A binder at this site had to cover the greasy side chains of a mostly helical surface while accommodating the arginines and glutamates among them. Burying nonpolar groups generally favors association, whereas burying a charge without a partner is costly. The target was a homing endonuclease LAGLIDADG domain-containing protein from a Gemmatimonadota bacterium, and the binder was a 114-residue nanobody. All structures and binding outcomes here were predicted from models of the complex, and none was measured.

Target sequence: MPRRAPDRLAAAEATLRTCFAMSGYIRRRSATRLTTDGSTRYHKGDEVRLVVRTRAELARIRQLLALFGLRPGQPFRQVNRLVQPVYGREAVGWFKEAA

Starting nanobody: QVQLVESGGGLVQAGGSLRLSCAASGSISDYPIAGWYRQAPGKQRELVAAITNGGVTEYADSVKGRFTLSRDNAKNTVYLQMNSLKPEDTAVYYCNVGSFGRYWGQGTQVTVSS

Residues were numbered sequentially along each chain, without an antibody numbering scheme. Each trial was compared with the parent sequence, meaning the best design up to that point, and replacements were carried forward only where stated.

The first trial replaced S with E at position 99, in CDR3, and predicted binding suffered greatly. The serine had only grazed target E13, R17, W94 and E97, and the variant could not be placed reliably on the target. A new negative charge near two glutamates may have cost more than R17 could repay.

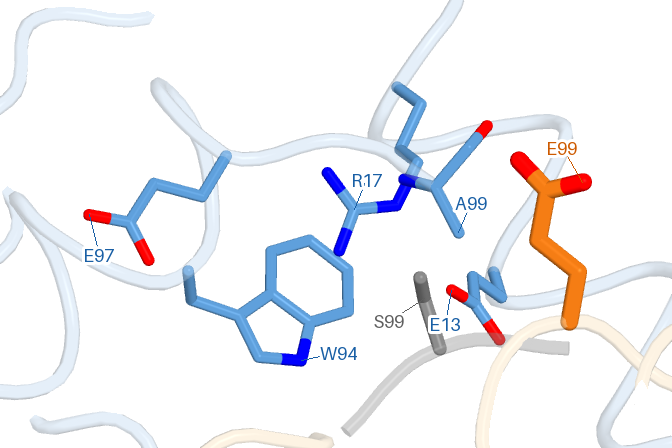
S to E at position 99 beside target E13, R17, W94, E97 and A99, with the old side chain gray, the new one orange and the target's residues blue. The close-ups each come from a single predicted structure, whose polar contacts are dashed; the discussion ignores those that don't recur across predictions.

Our calculations indicated that G to V at position 98, also in CDR3, strongly disfavored complex formation. The glycine backbone had hydrogen-bonded to target W94, and no dependable binding arrangement emerged with valine. A branched side chain probably crowded this close approach.

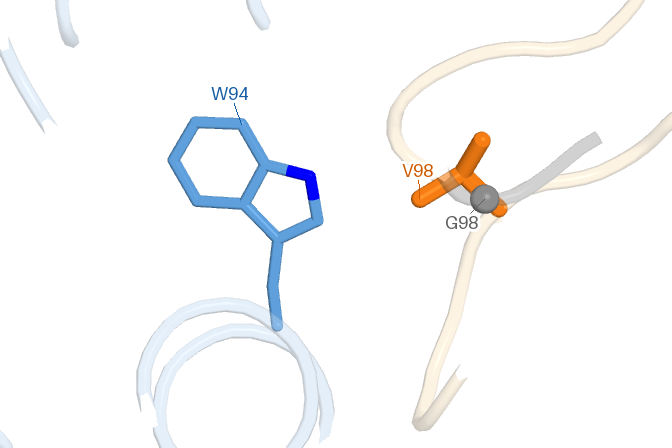
G to V at position 98, with target W94.

The variant with T to V at position 52, in CDR2, was predicted to be a much weaker binder. The threonine had rested against target L9 and F68 and hydrogen-bonded to the backbone of L67, while the variant's placement was uncertain. Valine has nearly the same shape but no hydroxyl, which suggested that the hydrogen bond mattered.

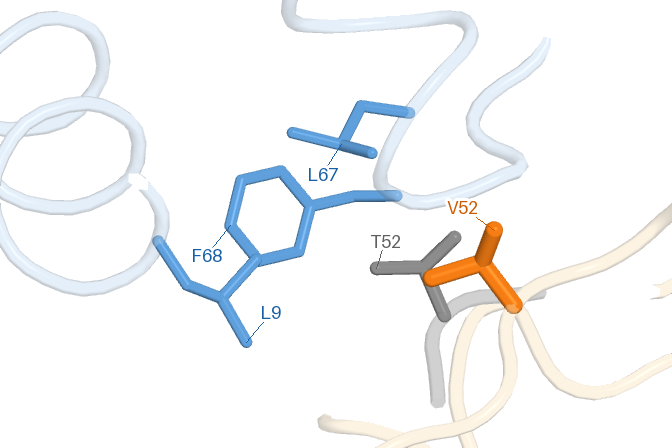
T to V at position 52, with target L9, L67 and F68.

A variant combining P to K at position 32 (CDR1) with V to L at position 56 (CDR2) performed far worse than the parent sequence in the models. The proline had lain against target F68 and W94, and the valine against L67. No convincing complex formed. Lysine's charge seemed ill suited to an aromatic patch, but the larger leucine could also have been responsible.

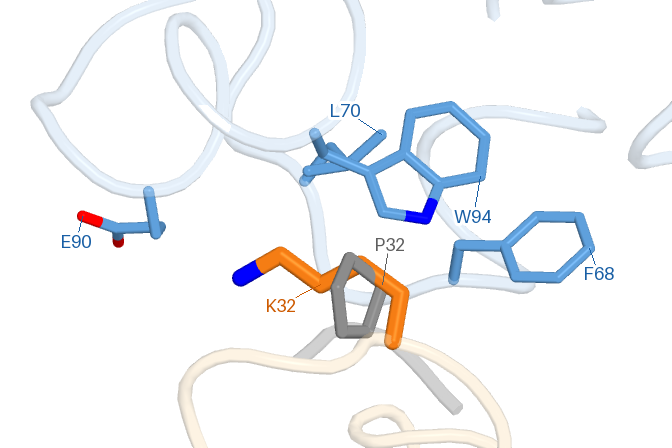
P to K at position 32, with target F68, L70, E90 and W94.

With P to A at position 32 and Y to K at position 59 (CDR2), the nanobody probably bound worse, according to the models. Its position on the target became unclear. Alanine offered less surface to target F68 and W94, and the tyrosine had only brushed target A5, but the two effects could not be separated.

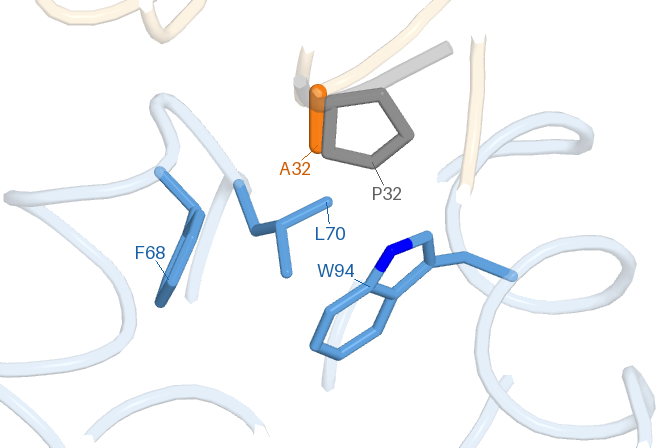
P to A at position 32, with target F68, L70 and W94.

For G to Y at position 98, predicted binding fell sharply. Where glycine had brought the backbone up to target W94, tyrosine gave no trustworthy complex. The ring was presumably too bulky for the space.

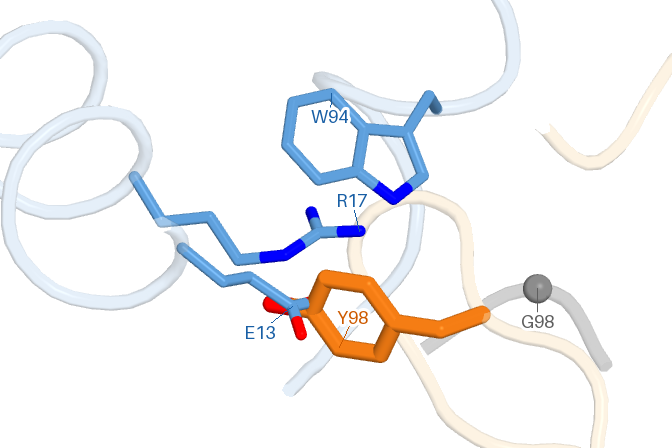
G to Y at position 98, with the variant laid onto the earlier design's pose and target E13, R17 and W94 drawn.

Calculations indicated that D to S at position 30, in CDR1, favored complex formation. The aspartate had formed a salt bridge with target R89, whereas the serine kept no lasting contact. The nanobody shifted: its P32 reached target E13, its I33 reached A10, and its F100 left L9 and A10 for A14. Giving up the salt bridge may have allowed a better overall fit. This variant became the parent sequence.

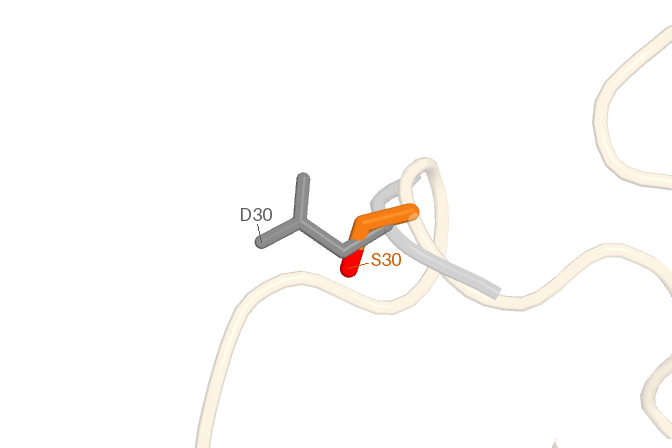
D to S at position 30, with the old binder laid onto the new pose and no target residue close enough to be drawn.

Pairing S to N at position 30 with A to P at position 50 (CDR2) gave a far weaker predicted binder. The serine had held no regular contact and the alanine had barely reached target L9, so lost contacts did not explain why the variant lacked a clear placement. Proline may have distorted the strand supporting CDR2, though it was not tested alone.

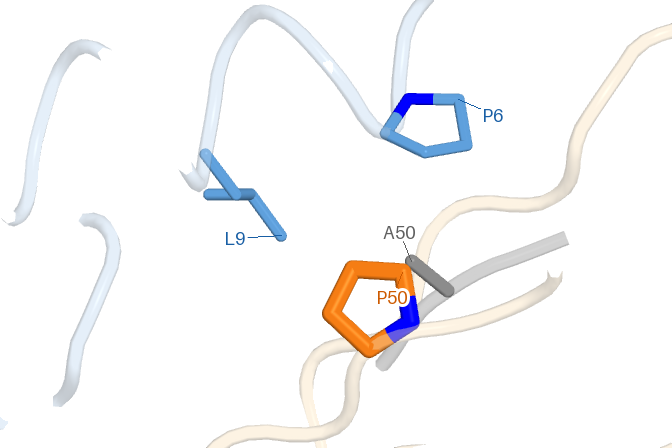
A to P at position 50, with target P6 and L9.

The variant carrying Y to F at position 59 and R to N at position 102 (CDR3) performed worse against the modelled target. Neither residue at position 59 held a steady contact. The arginine had hydrogen-bonded to the backbone of target A99, and the shorter asparagine lost that link, a possible but unisolated cause.

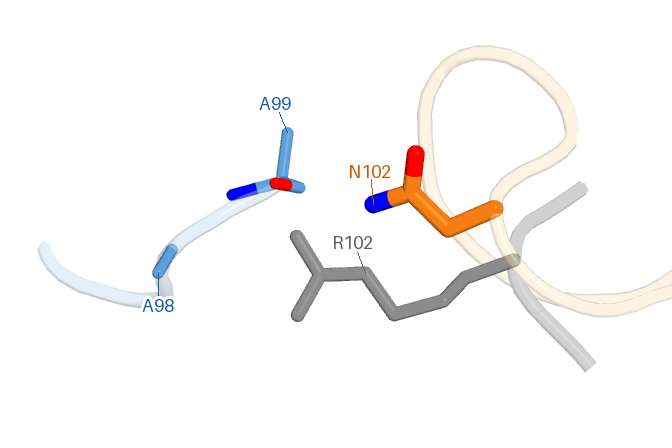
R to N at position 102, with target A98 and A99.

With P to I at position 32 and G to A at position 54 (CDR2), the models suggested that the nanobody probably bound better. The isoleucine kept proline's contacts with target F68 and W94 but not E13. The alanine, like the glycine, lightly touched target L67, F68 and G69, and it also grazed A66. As the nanobody shifted, its I33 traded target L9 and A10 for E13 and W94, its G98 gained a backbone hydrogen bond to W94, and its F100 left A14. Better nonpolar coverage was a plausible explanation, though neither replacement could be credited alone. Both entered the parent sequence.

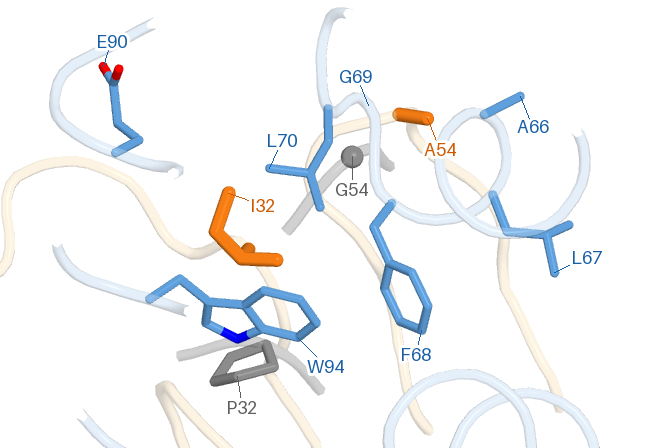
P to I at position 32 and G to A at position 54, with target A66, L67, F68, G69, L70, E90 and W94.

For G to S at position 98, predicted binding was essentially unaffected. The backbone hydrogen bond to target W94 gave way to a faint touch, and the nanobody moved. Its I33 lost target E13 and W94 and its L47 lost P6, while its F100 reached R89 and its E58 met the like-charged D7. A small side chain could apparently be accommodated by rearrangement. Glycine was retained.

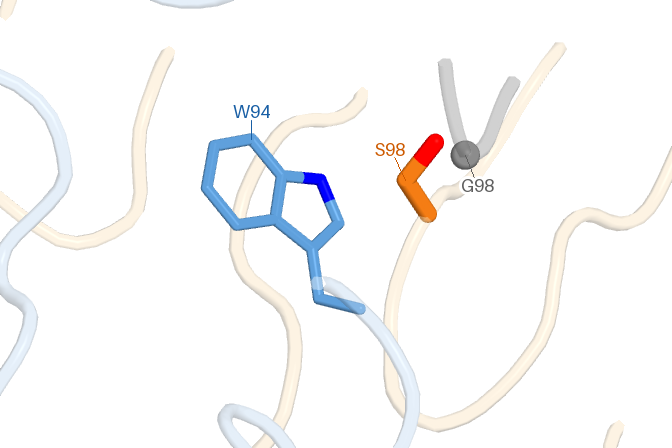
G to S at position 98, with target W94.

Our calculations indicated that T to H at position 52 strongly disfavored complex formation. The threonine had nestled among target L9, L67 and F68 while bonding to the L67 backbone, and histidine yielded no reliable arrangement. Taken with the valine result, this implied a need for both compact size and a well-placed hydrogen-bonding group.

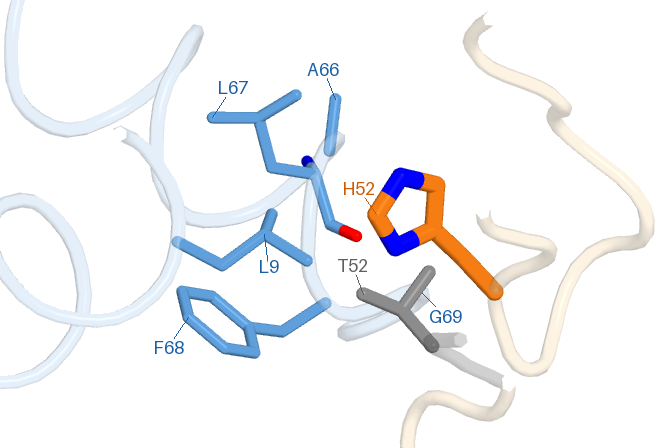
T to H at position 52, with target L9, A66, L67, F68 and G69.

The variant with G to P at position 98 was a weaker predicted binder. Proline leaned on target E97 instead of hydrogen-bonding to W94, and the nanobody's F100 lost its packing against target E13. Since serine had given up the same bond without penalty, proline's rigid ring was a likelier cause than the missing bond alone.

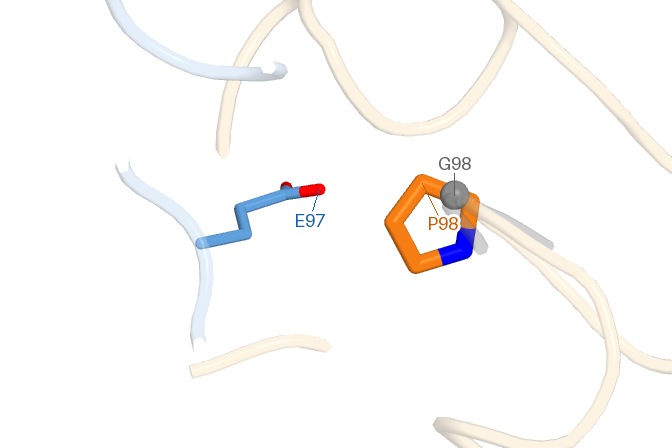
G to P at position 98, with target E97.

Combining I to N at position 32 with G to M at position 98 gave a variant that performed far worse in the models. The isoleucine had covered target F68 and W94, the glycine had bonded to W94, and the variant found no credible placement. Either a polar amide on the aromatic patch or extra bulk at position 98 could have accounted for this.

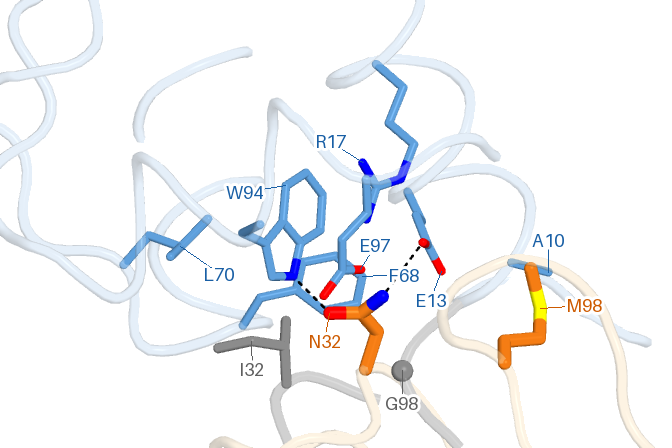
I to N at position 32 and G to M at position 98, with target A10, E13, R17, F68, L70, W94 and E97.

With F to L at position 100, in CDR3, the modelled nanobody probably bound better. Leucine kept phenylalanine's packing on target L9 and A10 and its backbone hydrogen bond to E13, but no longer packed against E13. The nanobody's G98 gained a backbone hydrogen bond to target R17, its I33 moved from E13 to L9, and its S99 lost a hydrogen bond to E13. The smaller side chain may have let CDR3 settle more comfortably against the helix. Leucine joined the parent sequence.

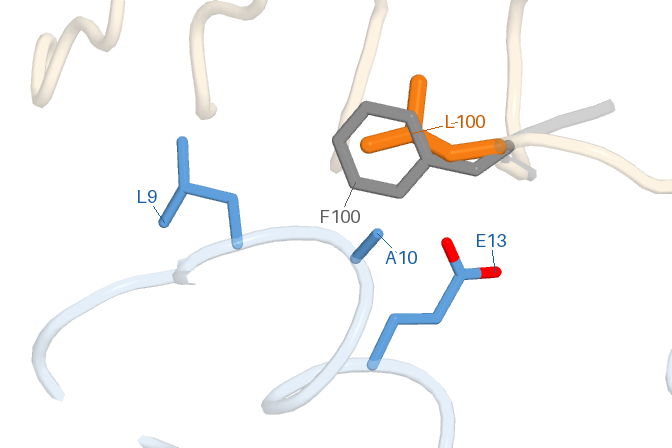
F to L at position 100, with target L9, A10 and E13.

For R to Y at position 102, predicted binding was about the same. The arginine had by then been sitting near the like-charged target R17. Tyrosine instead rested against target A98, and the nanobody's E58 gained contact with target A5. The contacts did not explain why removing an apparent repulsion brought no gain, and arginine was kept.

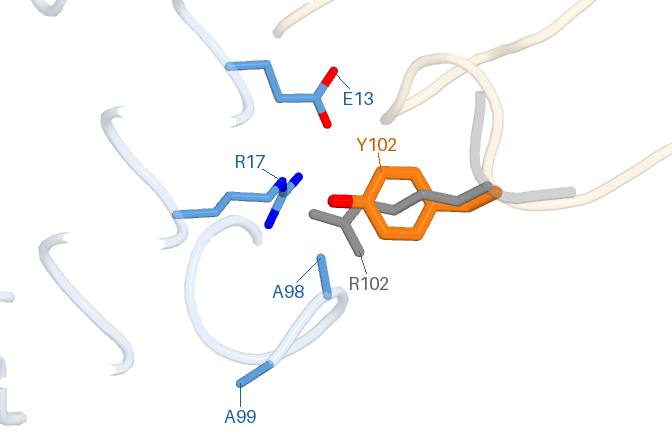
R to Y at position 102, with target E13, R17, A98 and A99.

The best design carried four replacements: D to S at position 30, P to I at position 32, G to A at position 54 and F to L at position 100. It was predicted to bind far better than the starting nanobody, with a confidently modelled interface.

Final nanobody: QVQLVESGGGLVQAGGSLRLSCAASGSISSYIIAGWYRQAPGKQRELVAAITNAGVTEYADSVKGRFTLSRDNAKNTVYLQMNSLKPEDTAVYYCNVGSLGRYWGQGTQVTVSS

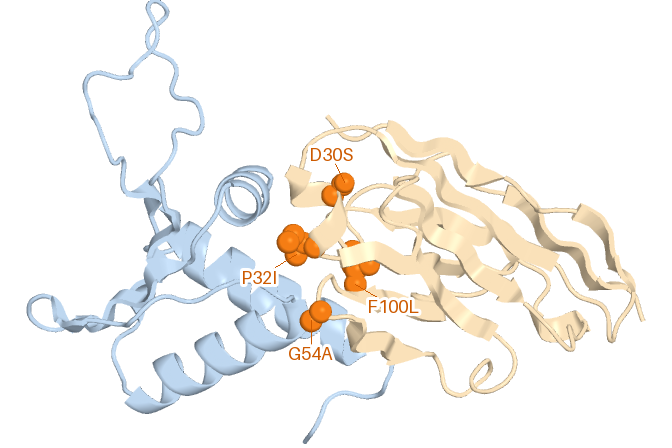
The whole final complex, with the target pale blue, the binder pale orange and the side chains that differ from the start shown as orange spheres.

Overall, the predictions favored aliphatic side chains over the target's nonpolar surface. The binder's I32 covered target F68, L70 and W94, and was favored together with alanine at position 54. Its I33 met target L9 and F68, its V56 met L67, and leucine at position 100 suited L9 and A10 better than phenylalanine did.

Hydrogen bonds accompanied this packing. Position 52 favored threonine, small and able to bond to the target's L67 backbone, and position 98 favored glycine or serine, with glycine's backbone reaching target R17 and W94. At the edges, the binder's S27 and S29 bonded to target E97 and its E58 to the backbone of R8 and L9, although these positions were never varied. Position 30 did better with neutral serine than with a salt-bridging aspartate, and position 102 accepted arginine or tyrosine.

The predictions argued against bulk, branching or proline at position 98, valine or histidine at position 52, and glutamate at position 99. Less certainly, because they were tried only in pairs, they also argued against lysine, asparagine or alanine at position 32 and proline at position 50.